The target is an SRPBCC domain-containing protein from Bacteroidota: MHYDNKQFSHIFSFIEKLQTLMYQLREEVLIQDTMESVWKFFATPFNLQRITPPDMGFVIKTPVPDEMYEGLIIAYTVRPLFGIPTEWVTEITHIRKYEFFVDEQRIGPYAMWHHEHHFRQTDQGILVTDIVSYQLPLAPFGNFLHPILIKPRLQKIFSYRTRVISEIFKTQ

The starting design is a 75-residue minibinder: EIDEDLIEELTKKYGPPALEFVKEIIKMLENSDYESFADDIRVAYLIASYLLKTVKDPEDRKELIYALKVLEKRM

Folding the sequences together gives this model.
Amino acid sequence: MHYDNKQFSHIFSFIEKLQTLMYQLREEVLIQDTMESVWKFFATPFNLQRITPPDMGFVIKTPVPDEMYEGLIIAYTVRPLFGIPTEWVTEITHIRKYEFFVDEQRIGPYAMWHHEHHFRQTDQGILVTDIVSYQLPLAPFGNFLHPILIKPRLQKIFSYRTRVISEIFKTQ
Amino acid sequence: EIDEDLIEELTKKYGPPALEFVKEIIKMLENSDYESFADDIRVAYLIASYLLKTVKDPEDRKELIYALKVLEKRM
Repeated sequence: MHYDNKQFSHIFSFIEKLQTLMYQLREEVLIQDTMESVWKFFATPFNLQRITPPDMGFVIKTPVPDEMYEGLIIAYTVRPLFGIPTEWVTEITHIRKYEFFVDEQRIGPYAMWHHEHHFRQTDQGILVTDIVSYQLPLAPFGNFLHPILIKPRLQKIFSYRTRVISEIFKTQ
Repeated sequence: EIDEDLIEELTKKYGPPALEFVKEIIKMLENSDYESFADDIRVAYLIASYLLKTVKDPEDRKELIYALKVLEKRM
């Protein structure tokens, strides 16, 4: 298909306008261990608690299996802002062993929360990539809070997650 | 850490939504005994302080003064 630069510019401008209502966070950590070991860690729902900051008050409320499966529902309490306990219900929607899995908020504080976990073998180890696509409720209200409370909090959560993962796997 | 200039800028830009945020967070804090995150309380305090400089409606001003008292107790 042949597009000139004007057509691509209009399409990308429209996409950018839609994405000003949706935010995305991307974080990577390189883990020097086997794919089997790394996958097992992330595929074990209890390990989510180990990599979540303690002040988040993360408490799993439902029985969880040793290994996740497609359709698994995990309910927990978490304190995302102001220390206020909030119910969060996650579904594991897609699993392709050793490649990726997806969790999706079904009940929680976001209008949308879609979290992809990608695993890629490299010469240096397993590259784990977190891609979170999220939308805040009540756009003017959410857009006001995003840069001053929400984005900084998410950055701290994922920074903690990366540090703890590195400590658990002794990653350089 | 807390970017006070950005908070002031966004509070001015978002006026009514910022006021609604203060009202809603005070309702949540009054109905809880949770230990609050200090940075979040500080941000809400700055927002309420900036709003009090510009909001004219007497009932809104009364609510902002009350909000500052609630937030000070949790700082």

The target site combines a loop around Phe82 with a hydrophobic helical stretch from Pro140 to Leu149, bordered by Arg153 and Lys156. The binder covers it with two helices and their connecting loop. All structures and changes in binding are computed, and none has been measured.

## Round 1: Asp40Glu

Were the binder to take on Asp40Glu, the predicted result would be a large loss of binding. In helix 2, Asp40 hydrogen-bonds to the target's Phe82 backbone and forms a salt bridge with its Arg153. The variant cannot be placed reliably; glutamate keeps the charge but may be too long for this geometry.

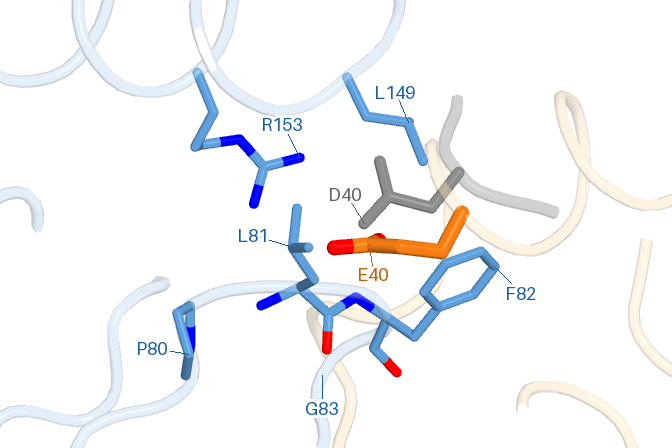
Asp40Glu overlaid on the earlier pose, with the old side chain gray, the new orange, and target residues, including Phe82 and Arg153, blue. In every panel, a dashed line is a polar contact in that particular model; the text follows the consensus of the predictions, so the two can differ.

## Round 2: Ser32Tyr

Following Ser32Tyr, the modelled complex shows severely impaired binding. The loop serine has no stable target contact, and tyrosine only grazes target Ile84. Contacts shift elsewhere, with binder Phe37 leaving target Arg79, so the bulky ring may disturb the fit.

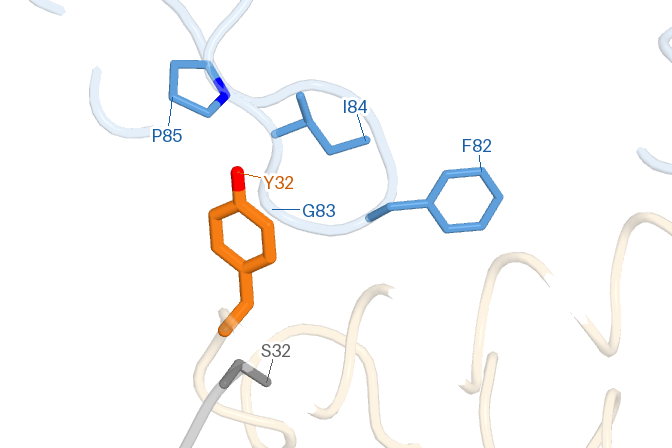
Ser32Tyr near target Ile84 and Pro85, with the old binder overlaid on the new pose.

## Round 3: Ser36Ala

Of the running best and the Ser36Ala variant, neither is clearly the better predicted binder. Alanine in this loop position rests against target Phe82, which serine only brushes, but the added contact apparently counts for little. The edit is set aside.

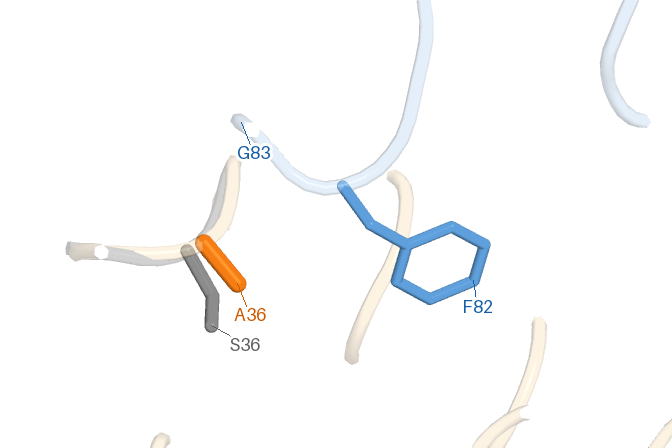
Ser36Ala beside target Phe82 and Gly83, with the old binder overlaid on the new pose.

## Round 4: Val43Ile

Our model suggests that Val43Ile leaves recognition of the target about the same. This helix 2 position trades target Leu149 for Ile148, plausibly an even exchange of hydrophobic partners, and valine stays.

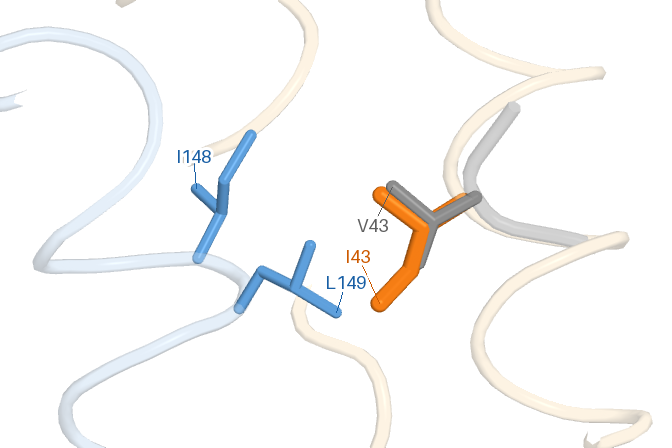
Val43Ile with target Ile148 and Leu149.

## Round 5: Ile7Val, Tyr14Phe, Ala44Glu

By the model's reckoning, the Ile7Val, Tyr14Phe and Ala44Glu variant is a far weaker binder than the running best. Beforehand, Ile7 touches target Ile148, Tyr14 meets target Asn143 and Phe144, and Ala44 faces target Phe82. No dependable pose emerges. Burying a charge against Phe82 is a likely cause, though no edit is isolated.

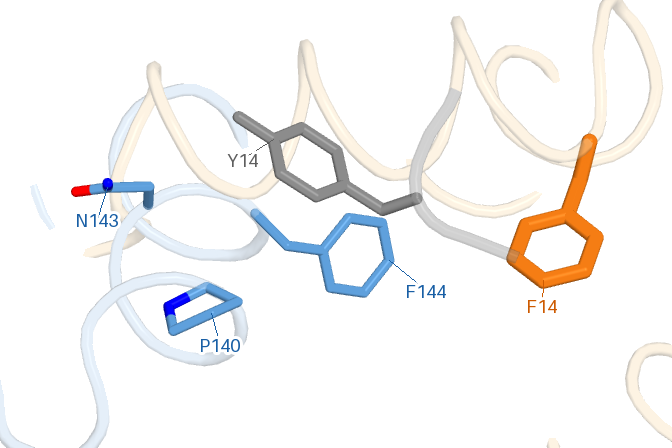
Tyr14Phe overlaid on the earlier pose, near target Asn143 and Phe144.

## Round 6: Ile7Leu, Phe37Met

With Ile7Leu and Phe37Met, predicted binding drops sharply. The binder's loop residue Phe37 lies among target Asp55, Arg79, Leu81, Phe82, Gly83 and Arg153. Flexible methionine may replace the ring poorly, or leucine may fit badly against target Ile148; the variant's placement is too uncertain to tell.

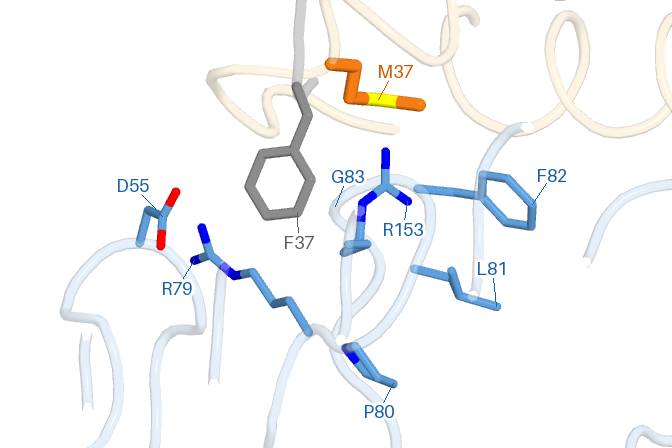
Phe37Met among target Asp55, Arg79, Phe82 and Arg153.

## Round 7: Ile7Val, Met28Leu, Asp40Glu

Were the binder to adopt Ile7Val, Met28Leu and Asp40Glu, a loss of binding would be expected. In helix 1, Val7 still reaches target Ile148, while position 28 switches from target Ile84 to Phe82. Glu40 touches Phe82 but lacks aspartate's hydrogen bond and salt bridge, a plausible cause, although the setback is smaller than with Asp40Glu alone.

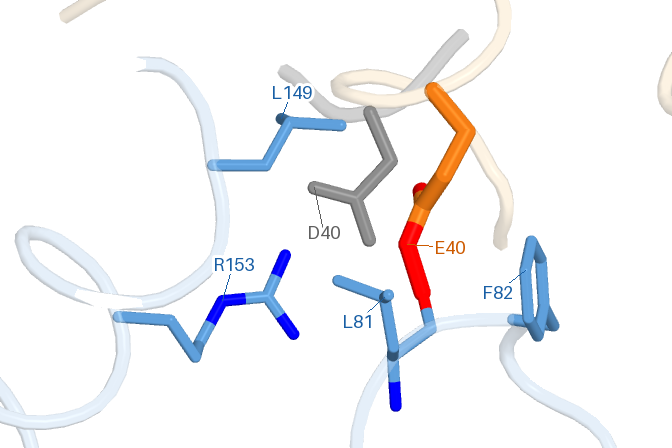
Asp40Glu with target Phe82, Leu149 and Arg153.

## Round 8: Pro17Gly, Phe21Asn, Glu35Ser

Following Pro17Gly, Phe21Asn and Glu35Ser, computed binding is greatly impaired. In the running best, Pro17 meets target Pro140, Glu35 makes a backbone hydrogen bond with target Arg79, and Phe21 nestles among target Phe82, Phe141, Phe144 and Leu145. The variant finds no convincing position. Polar asparagine probably suits that oily cluster poorly, and glycine may loosen helix 1.

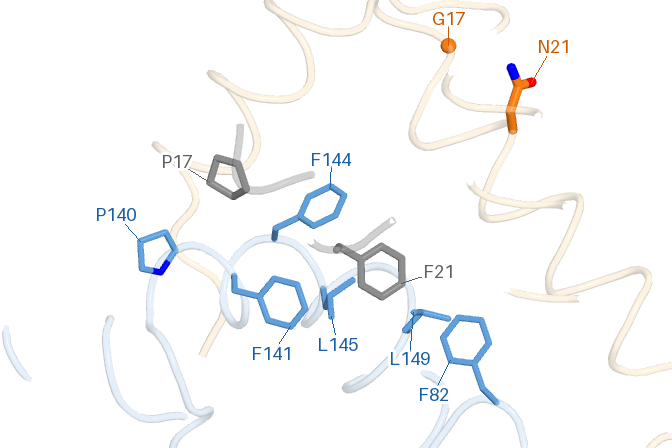
Phe21Asn and Pro17Gly overlaid on the earlier pose, near target Phe82, Pro140 and Phe144.

## Round 9: Asp40Ile, Ile41Arg

Of the running best and the variant with Asp40Ile and Ile41Arg, the better predicted binder is by far the running best. Both original residues contact target Phe82. Isoleucine cannot supply aspartate's polar bonds, and arginine brings charge to a hydrophobic contact; either could explain why no trustworthy complex results.

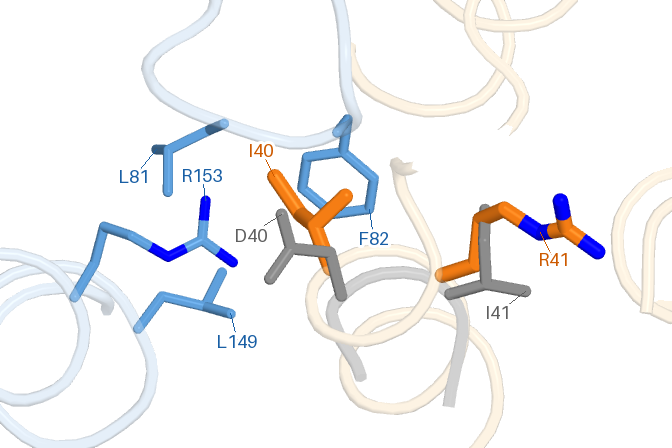
Asp40Ile and Ile41Arg overlaid on the earlier pose, near target Phe82 and Arg153.

## Round 10: Leu10Gln, Ser36Ala, Asp39Glu

Our model suggests that Leu10Gln, Ser36Ala and Asp39Glu together enhance recognition. In helix 1, Gln10 keeps leucine's contacts with target Phe144 and Pro147, adds Ile148, and hydrogen-bonds to the target backbone at Asn143 and Phe144. Ala36 only skims target Phe82, and Glu39 preserves the salt bridge to target Lys156. The new hydrogen bonds may help, but their contribution is not isolated. All three edits enter the running best.

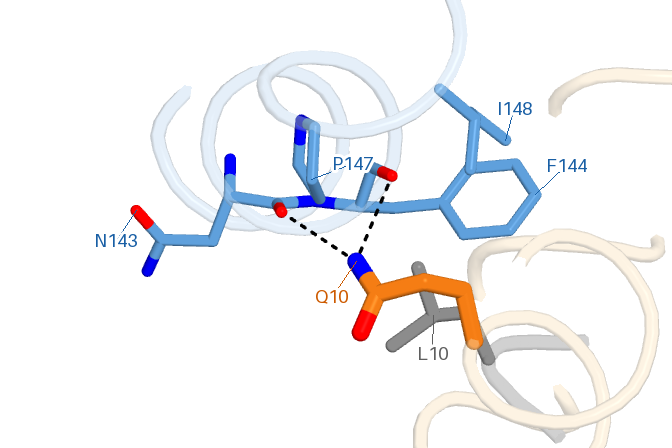
Leu10Gln with target Asn143, Phe144, Pro147 and Ile148.

## Round 11: Ala18Val, Phe37Leu, Asp40Gln

By the model's reckoning, the Ala18Val, Phe37Leu and Asp40Gln variant binds much more weakly than the running best. Its contacts cannot be assigned with confidence. Valine may crowd target Phe144 where alanine fits, leucine removes the ring beside the target loop, and neutral glutamine cannot form the salt bridge to target Arg153.

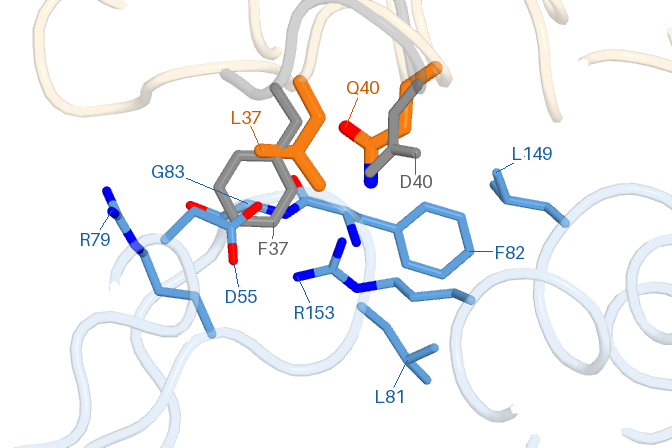
Phe37Leu and Asp40Gln near target Asp55, Phe82 and Arg153.

## Round 12: Asp40Ser, Val43Phe

With Asp40Ser and Val43Phe, predicted binding falls steeply. Phe43 spans target Ile148 and Leu149, but Ser40 loses the polar bonds to target Phe82 and Arg153. The binder's loop also lets go of target Arg79, and its Ala44 leaves Phe82. Added hydrophobic bulk apparently fails to compensate and may itself disturb the fit.

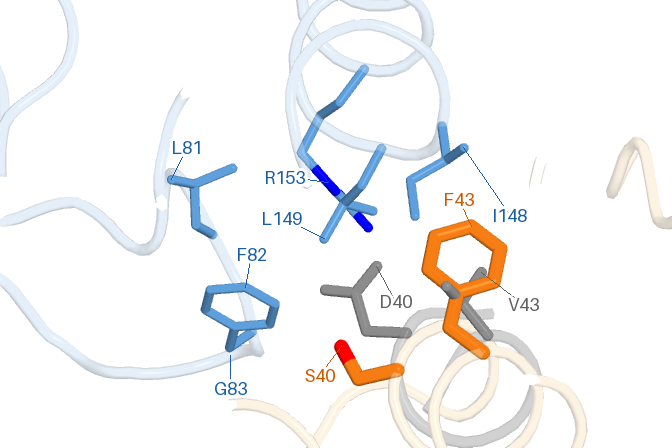
Asp40Ser and Val43Phe with target Phe82, Ile148, Leu149 and Arg153.

## Round 13: Pro17Val

Were the binder to take on Pro17Val, the predicted result would be improved binding. Valine keeps the contact with target Pro140 and adds Phe141. Nearby, binder Lys13 gains a backbone hydrogen bond with target Lys17, which binder Tyr14 also meets, while binder Glu35 loses its bond to target Arg79. Broader hydrophobic contact and a restored backbone amide in helix 1 may both help. The edit is carried forward.

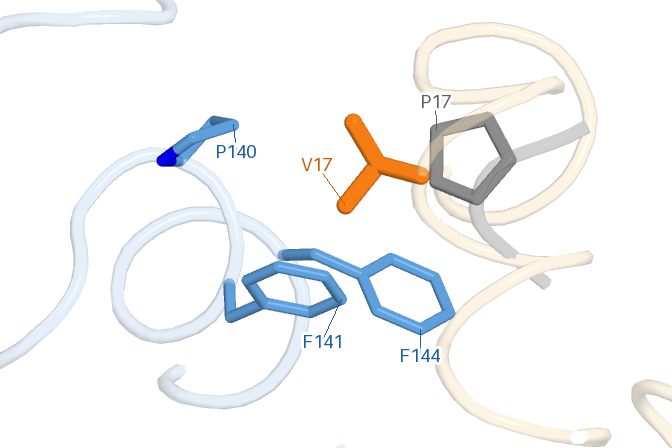
Pro17Val with target Pro140, Phe141 and Phe144.

## Round 14: Glu20Ile, Phe37Leu

Following Glu20Ile and Phe37Leu, the modelled complex shows improved binding. Position 20 in helix 1 still contacts target Phe141, now with a nonpolar side chain that should suit the ring better. Leu37 retains only target Asp55 among phenylalanine's partners. Elsewhere, binder Glu39 gains a salt bridge to target Arg153 and binder Ile47 reaches target Ile148. The effects cannot be separated, and both edits are kept.

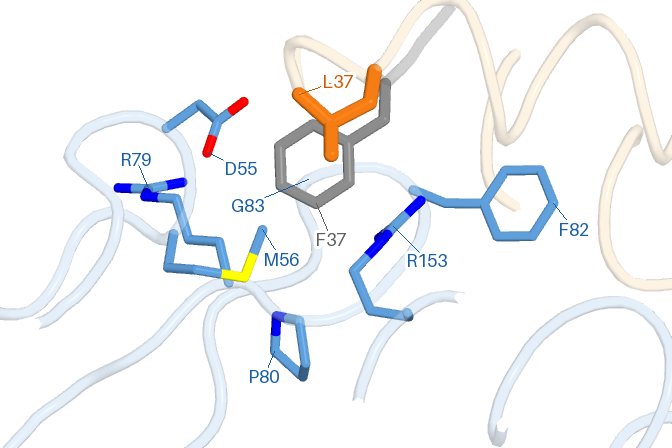
Phe37Leu near target Asp55, Arg79, Phe82 and Arg153.

## Round 15: Glu1Arg, Ile20Leu, Ala36Met

Of the running best and the Glu1Arg, Ile20Leu and Ala36Met variant, the better predicted binder is the running best. Position 1 still only grazes target Lys156, while positions 20 and 36 stay on target Phe141 and Phe82, respectively. These contacts do not explain the loss, though binder Ala44 and Ile47 part from target Phe82 and Ile148, suggesting that helix 2 shifts.

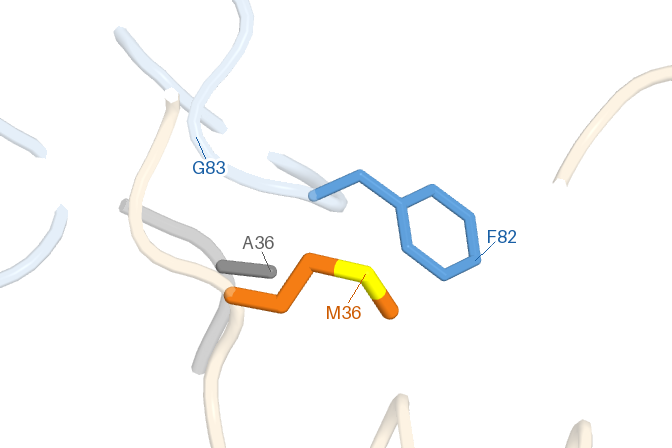
Ala36Met beside target Phe82 and Gly83.

## What the target favors

The best design overall comes from round 14 and is predicted to bind far better than the start, with a confidently modelled interface. It carries Leu10Gln, Pro17Val, Glu20Ile, Ser36Ala, Phe37Leu and Asp39Glu: EIDEDLIEEQTKKYGPVALIFVKEIIKMLENSDYEALAEDIRVAYLIASYLLKTVKDPEDRKELIYALKVLEKRM

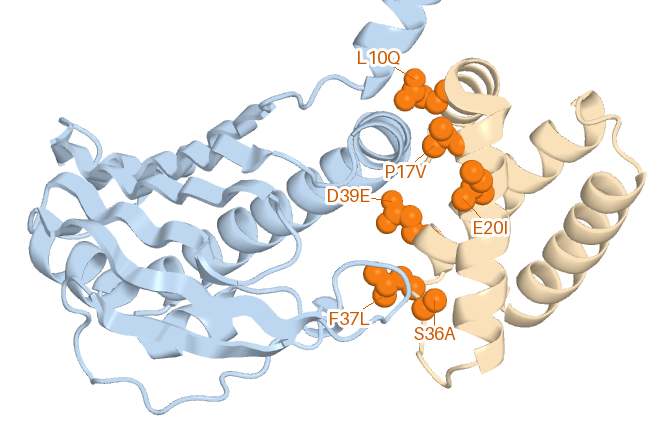
The final complex, with the target pale blue, the binder pale orange and the changed side chains as orange spheres.

The predictions favor a hydrophobic face on binder helix 1, with Val17, Ala18, Ile20 and Phe21 covering the patch around target Phe141 and Phe144, and Gln10 bonding to the adjacent target backbone. Around target Phe82, they favor nonpolar binder residues: Ile25, Ile41 and the small Ala36 and Ala44. Binder position 43 accepts valine or isoleucine, and position 37 need not be aromatic, at least alongside Ile20.

Opposite target Arg153 and Lys156, the predictions favor acidic residues at binder positions 39 and 40, specifically aspartate at 40, since every variant replacing it fares worse. They also argue against tyrosine at 32 and, less certainly because those edits come in combinations, against charge at 41 or 44 and a polar side chain at 21.